# Substitutions in a minibinder against an ArsR/SmtB metalloregulator

The target is a metalloregulator ArsR/SmtB family transcription factor from Alteromonadales.

Target sequence: MNPTEFYKNLADDIRLKSILLIAQEGELCVCELMTALAESSQPKISRHLALLKSSGLLLTRKQKQWVFYTINPDIPAWAQQVITLTLKENIDFITSNLQALDIMGARPERIASCCE

Starting binder sequence: LSPRELAIRDALGRMFDRGPFLHLDLDDEEDLAEIARMTPAEVGEPDSPENHRAVRAAIDWLADQ

Backbone model:
Amino acid sequence: MNPTEFYKNLADDIRLKSILLIAQEGELCVCELMTALAESSQPKISRHLALLKSSGLLLTRKQKQWVFYTINPDIPAWAQQVITLTLKENIDFITSNLQALDIMGARPERIASCCE
Amino acid sequence: LSPRELAIRDALGRMFDRGPFLHLDLDDEEDLAEIARMTPAEVGEPDSPENHRAVRAAIDWLADQ
Repeated sequence: MNPTEFYKNLADDIRLKSILLIAQEGELCVCELMTALAESSQPKISRHLALLKSSGLLLTRKQKQWVFYTINPDIPAWAQQVITLTLKENIDFITSNLQALDIMGARPERIASCCE
Repeated sequence: LSPRELAIRDALGRMFDRGPFLHLDLDDEEDLAEIARMTPAEVGEPDSPENHRAVRAAIDWLADQ
């Protein structure tokens, strides 16, 4: 992954916030991201997540009917450090998104509520 | 959209209206094939490049609304 592609993928509020939220939480599903981002359009969020996955920034795992997104542990160390630093020094950028996620409840309860 | 793409779009709209479609991974061709199989209109072989493109086109249309 070259730096131009890395920054192009993150030069979008939805994609950058998604990366930071996933990095903060460890993993998130599309339902959690829709709630955190206040986005009612699953196809819109799913398209952004597909771009991040195809770039190599995210990995997916499936459990039952759910797809979970994590930061790819194999991205270059410099890219991981940029994500980590951005999150640490700019937590206020996602404070409202983290608050919305908190209202859903803690895991595992909030994962179950996505299905209901 | 083509008639096939419109049929897939309408089926997806109904699926999203019922609740989150949690295993939709647009990079996973098996997920695209599963969506094509769930479409009420005749789509032929769901695991075909034509149907994968139709599912992606329908998703792109929905994402832009």

All structures and outcomes here are computed predictions, not measurements.

## 1. A63W

Substitution: A63W. Predicted hold on the target: looser, so the starting design remains the reference, on which variants are built. Ala63, in the binder's third helix, nestles against target Pro43, Lys44 and Arg47. With tryptophan, the binder has no reliable placement, suggesting too little room for an indole ring.

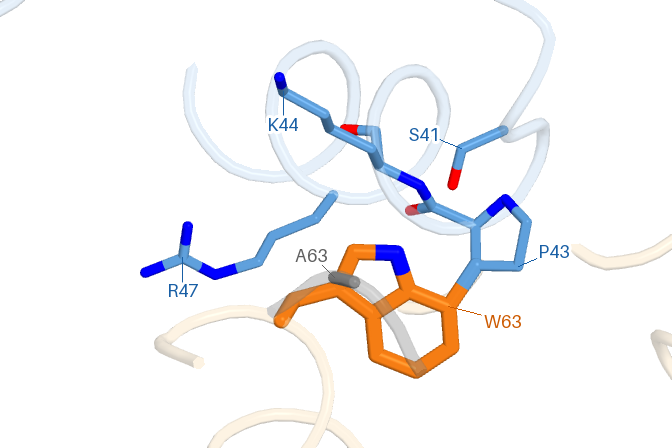
A63W beside target Pro43, Lys44 and Arg47, with the old side chain gray, the new one orange and target residues blue. These views use one predicted model apiece and draw its polar contacts as dashes; the description keeps to bonds found in a majority of the models.

## 2. F21I/D25G

The F21I/D25G variant is predicted to bind worse than the reference. In the binder's loop, Phe21 grazes target Gln42, while Asp25 forms a salt bridge with target Lys53 and a hydrogen bond to Thr60. Glycine can make neither side-chain bond, though either substitution could explain the now uncertain pose.

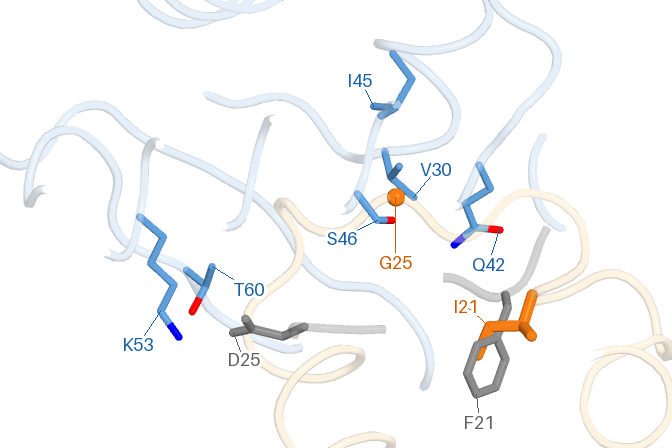
F21I/D25G overlaid on the earlier pose, near target Gln42, Lys53 and Thr60.

## 3. D28G/A63S

The D28G/A63S variant's modelled binding underperforms the reference. It removes the loop carboxylate that pairs with target Lys62 and puts a hydroxyl where binder Ala63 meets target Pro43, Lys44 and Arg47. No dependable pose emerges, and the two effects cannot be separated.

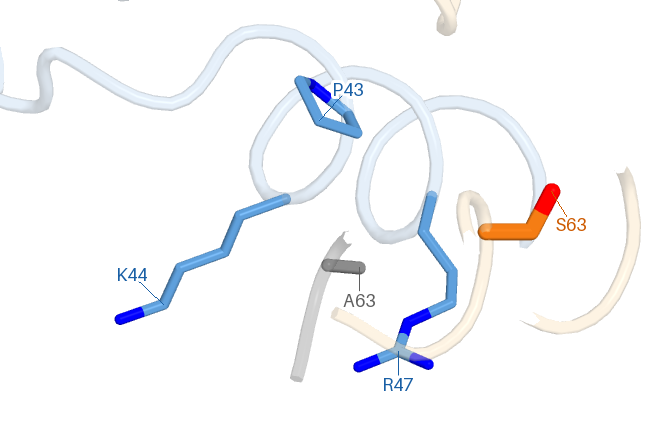
A63S overlaid on the earlier pose, near target Pro43, Lys44 and Arg47.

## 4. F16N/L24F

Substitutions: F16N/L24F. Expected grip on the target: looser. Phe16, in the binder's first helix, lies against target Gln42 and Pro43, while loop residue Leu24 only skims the target. Losing aromatic cover over the proline, or crowding the loop, may be why the binder finds no clear position.

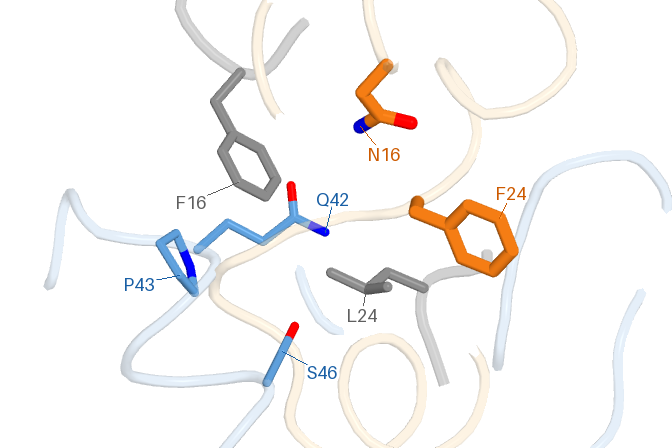
F16N/L24F overlaid on the earlier pose, near target Gln42, Pro43 and Ser46.

## 5. L24V/D27P

In the prediction, L24V/D27P looks like a worse binder than the reference. Valine shortens the binder's lightly engaged Leu24, and proline replaces Asp27, which rests against target Lys53. Both new residues restrict the backbone, so a distorted loop could account for the unresolved pose.

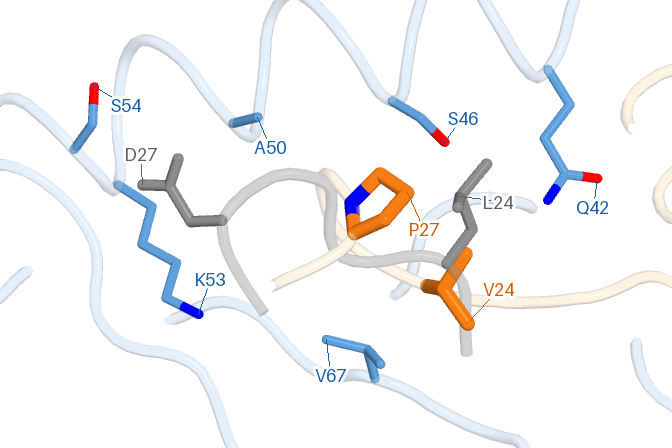
L24V/D27P near target Gln42, Ser46, Lys53 and Val67.

## 6. D27Y/D64Y

Computed binding for D27Y/D64Y falls short of the reference. Binder Asp27 touches target Lys53, and Asp64, in the binder's third helix, forms a salt bridge with target Arg47. The variant cannot be placed reliably, perhaps because bulky neutral rings replace negative charges beside these basic residues.

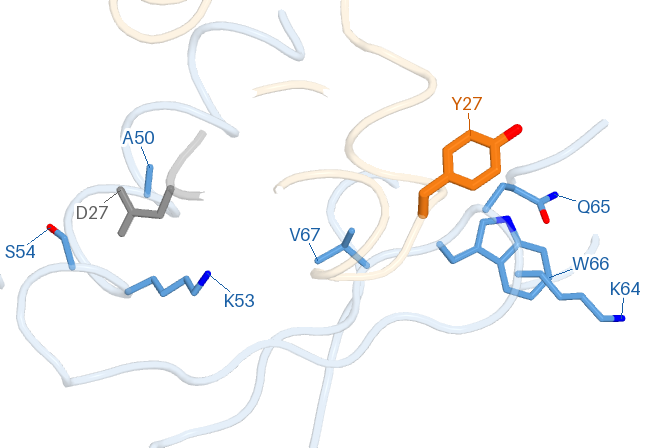
D27Y overlaid on the earlier pose, near target Ala50, Lys53 and Ser54.

## 7. L22N/A63G

Substitutions: L22N/A63G. Modelled hold on the target: looser. Binder Leu22, a loop residue brushing target Gln42 and Gln65, becomes polar. Glycine removes the methyl group facing target Pro43, Lys44 and Arg47, and tends to destabilize helices. Either could explain the poorly defined complex.

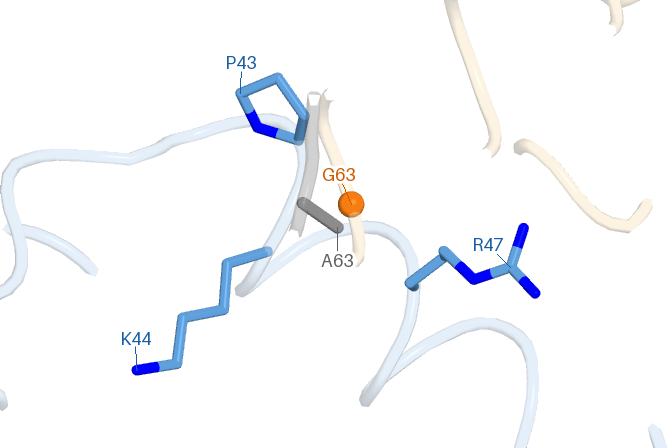
A63G near target Pro43, Lys44 and Arg47.

## 8. L22N/L26V

The L22N/L26V variant is expected to be a poorer binder than the reference. Besides making binder position 22 polar, it shortens Leu26, which lies against target Arg47 and Ala50. The loop offers less hydrophobic surface, a possible reason that no convincing pose appears.

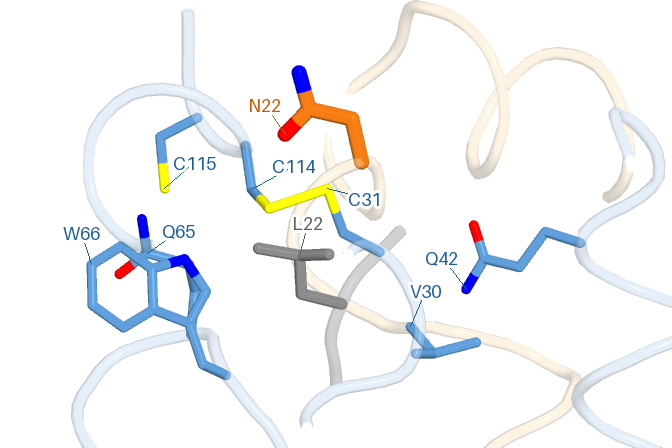
L22N overlaid on the earlier pose, near target Cys31, Gln42 and Gln65.

## 9. H23Y/D64W

Predicted binding for H23Y/D64W trails the reference. In the binder's loop, His23 leans on target Gln65, and their backbones share a hydrogen bond. Tyrosine could in principle keep that bond, but tryptophan cannot keep Asp64's salt bridge to target Arg47. The pose becomes uncertain, with neither substitution isolated as the cause.

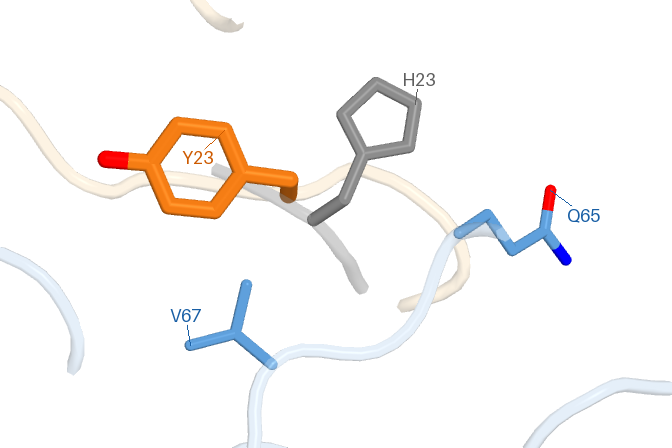
H23Y near target Gln65 and Val67.

## 10. P20E

Substitution: P20E. Predicted hold on the target: far tighter, and this variant becomes the reference. Binder Pro20 only brushes target Gln42 and Cys114, and Glu20 has no stable contact, but the rest of the loop resettles. Binder Leu22 now meets target Cys31, Asp25 shifts its packing from target Lys53 to Val67 while keeping its salt bridge, and Leu26 trades target Arg47 for Gln42. Binder Ala63 also leaves target Lys44. The benefit seems indirect: removing proline's rigid ring may let the loop fit better.

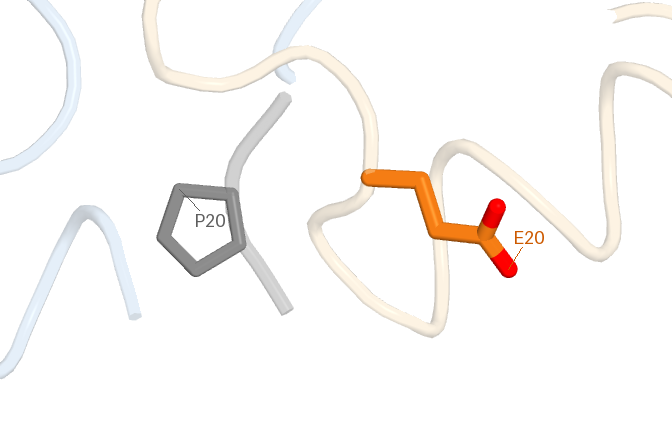
P20E with the old binder overlaid on the new pose and no target residue near enough to draw.

## 11. L26F

As modelled, L26F looks like neither a better nor a worse binder than the reference, and is not kept. Binder Leu26 contacts target Gln42 and Ser46, whereas phenylalanine contacts Pro43 and Ser46. Binder Asp25 regains packing against target Lys53 and its bond to Thr60 but leaves Val67, and binder Leu22 leaves target Cys31. Gains and losses appear to cancel.

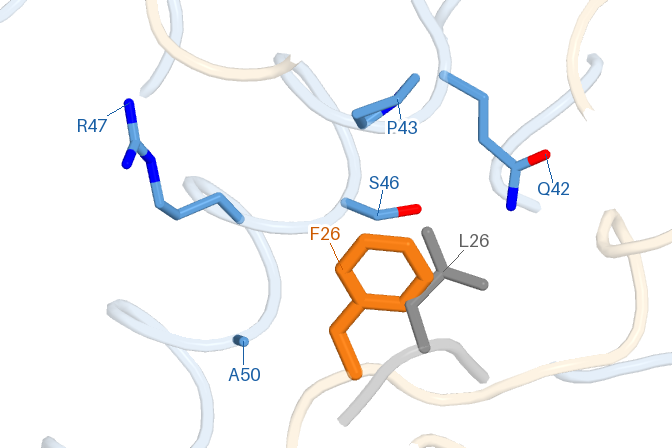
L26F near target Gln42, Pro43 and Ser46.

## 12. F21S/D25Y

The F21S/D25Y variant's computed binding falls far below the reference. Binder Phe21 has a backbone hydrogen bond to target Gln42, and Asp25 pairs with target Lys53 while touching Val67. Serine removes the ring and tyrosine removes the charge. Either loss may explain why the binder no longer settles into a clear pose.

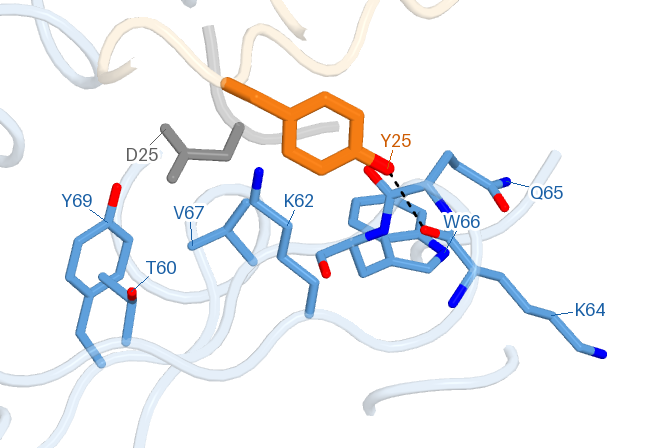
D25Y near target Thr60, Lys62, Val67 and Tyr69.

## 13. D27K/I59Y

Substitutions: D27K/I59Y. Expected grip on the target: far looser. Binder Asp27 forms a salt bridge with target Lys53, so lysine probably turns attraction into repulsion. However, tyrosine also adds bulk in the binder's third helix, where Ile59 just reaches target Pro43, and may contribute to the unreliable placement.

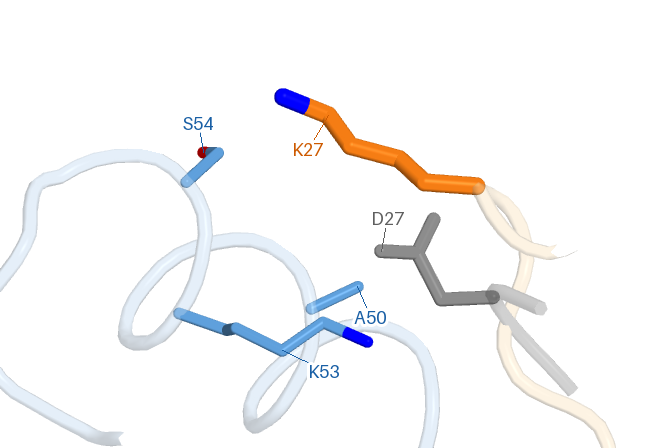
D27K overlaid on the earlier pose, near target Ala50, Lys53 and Ser54.

## 14. F21L

The F21L variant is predicted to be a weaker binder than the reference. The backbone hydrogen bond to target Gln42 survives. Binder Leu22 gains contact with that glutamine as Leu26 loses it, and binder Ala63 parts from target Arg47. The aromatic ring may therefore help position the loop.

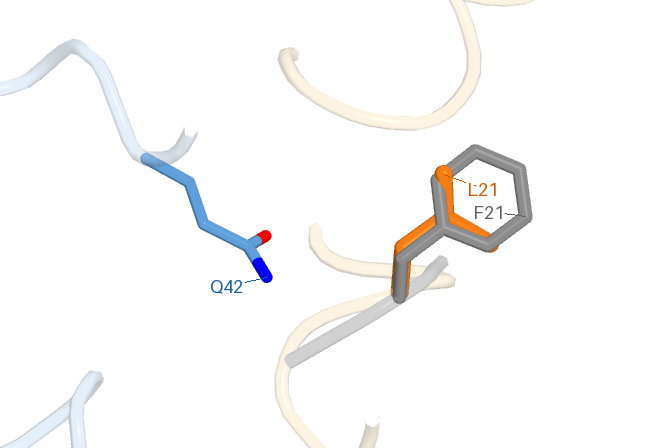
F21L near target Gln42.

## 15. L22D

Modelled binding for L22D greatly underperforms the reference. Binder Leu22 sits against target Cys31 and Met34, whereas aspartate only skims that region, probably because a charge is costly to bury against nonpolar side chains. Binder Asp25 gains a hydrogen bond to target Tyr69, but Leu26 and Asp27 lose packing against target Gln42 and Lys53, respectively.

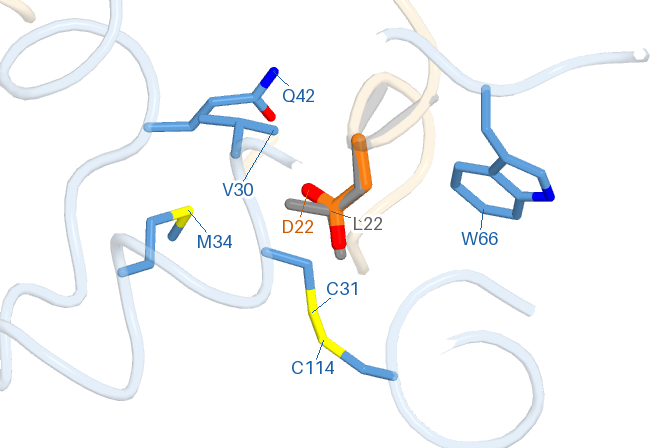
L22D near target Val30, Cys31, Met34 and Trp66.

## 16. D27G/P40L

Substitutions: D27G/P40L. Computed hold on the target: tighter, so both join P20E in the reference. Glycine gives up Asp27's salt bridge to target Lys53, and binder position 40, in the second helix, has no stable target contact before or after. Binder Asp25 recovers its hydrogen bond to target Thr60, and Leu22 moves from target Cys31 to Gln42. Binder Leu26 loses target Gln42, and Asp28 loses its bridge to target Lys62. These contacts do not clearly explain the gain, and either substitution might relieve backbone strain.

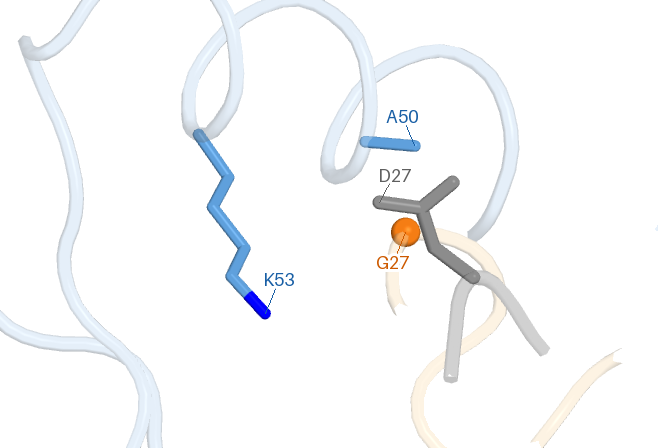
D27G near target Ala50 and Lys53.

## 17. L24H/L26F

In the prediction, L24H/L26F looks like a better binder than the reference, and both substitutions are carried forward. Binder position 24 still touches the target only lightly, and position 26 still rests on target Ser46. Their neighbours gain: binder His23 adds a hydrogen bond to the backbone of target Gln65 and contact with Trp66, while binder Asp25 settles against target Thr60. Since L26F alone was neutral in an earlier background, the benefit may depend on His24 or on the intervening substitutions.

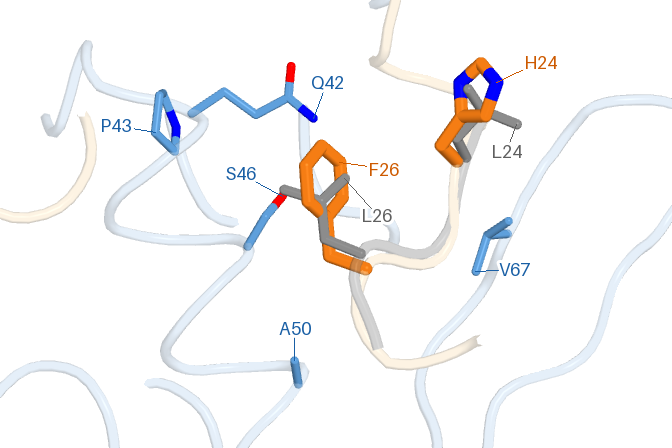
L24H/L26F near target Gln42, Pro43, Ser46 and Val67.

## 18. F21I

Expected binding for F21I lags far behind the reference. Isoleucine keeps the backbone hydrogen bond to target Gln42, but binder His23 loses its bond to the backbone of target Gln65. As with leucine, hydrophobicity alone seems insufficient, and branching next to the backbone may disturb the loop further.

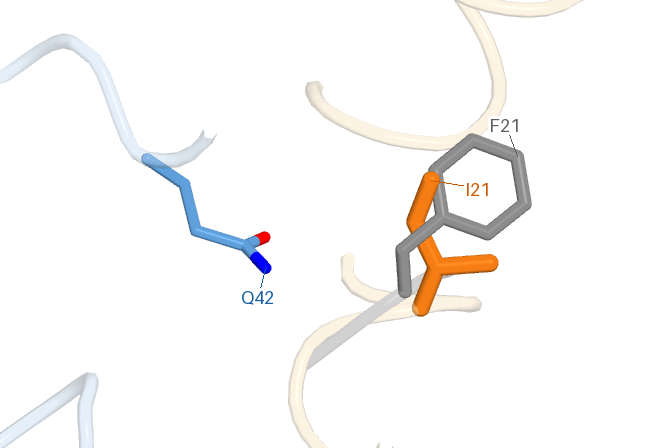
F21I near target Gln42.

## 19. H23I

Substitution: H23I. Predicted hold on the target: looser. Isoleucine still touches target Gln65, but loses histidine's hydrogen bond to that residue's backbone and its contacts with target Trp66 and Cys115. A flat ring capable of hydrogen bonding appears to suit this spot better.

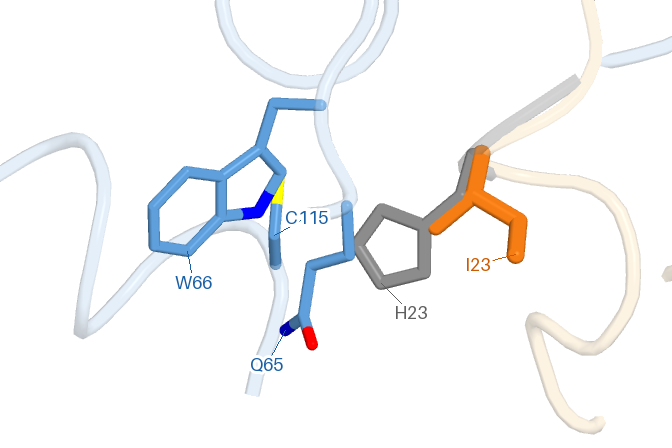
H23I near target Gln65, Trp66 and Cys115.

## Final design and the target's preferences

The best design is variant 17, which carries P20E/L24H/L26F/D27G/P40L and is predicted to bind far better than the start, with a confidently modelled interface.

Final sequence: LSPRELAIRDALGRMFDRGEFLHHDFGDEEDLAEIARMTLAEVGEPDSPENHRAVRAAIDWLADQ

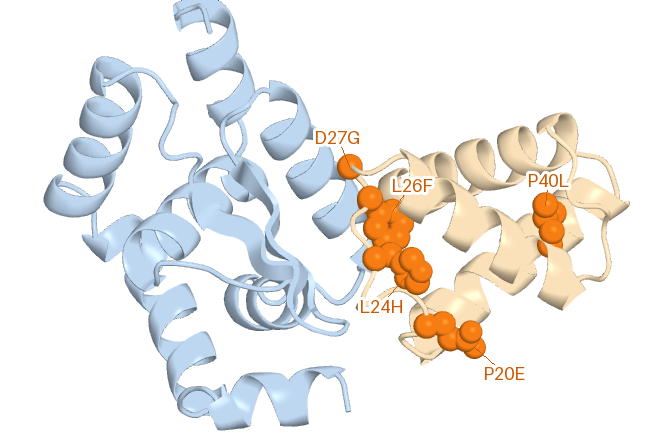
The final complex, with the target pale blue, the binder pale orange and side chains that differ from the start as orange spheres.

The predictions favor a binder loop with aromatic Phe21, whose backbone bonds to target Gln42, hydrophobic Leu22 against target Gln42 and Cys115, and His23 against target Gln65, Trp66 and Cys115. Single substitutions support all three choices.

They also favor acids opposite the target's basic residues, although this evidence comes from paired substitutions. In the final model, binder Asp25 pairs with target Lys53, Asp28 (its bridge present again) and Asp31 with target Lys62, and Asp64 with target Arg47. Binder Phe16, Leu62 and the small Ala63 give target Pro43 nonpolar cover.

Away from these contacts, the predictions prefer glutamate to proline at binder position 20, and favor Gly27 with Leu40 and His24 with Phe26 as pairs. They argue against aliphatic replacements at 21 or 23, negative charge at 22, bulk at 63 and, less certainly, positive charge at 27 or loss of the acids at 25 and 64.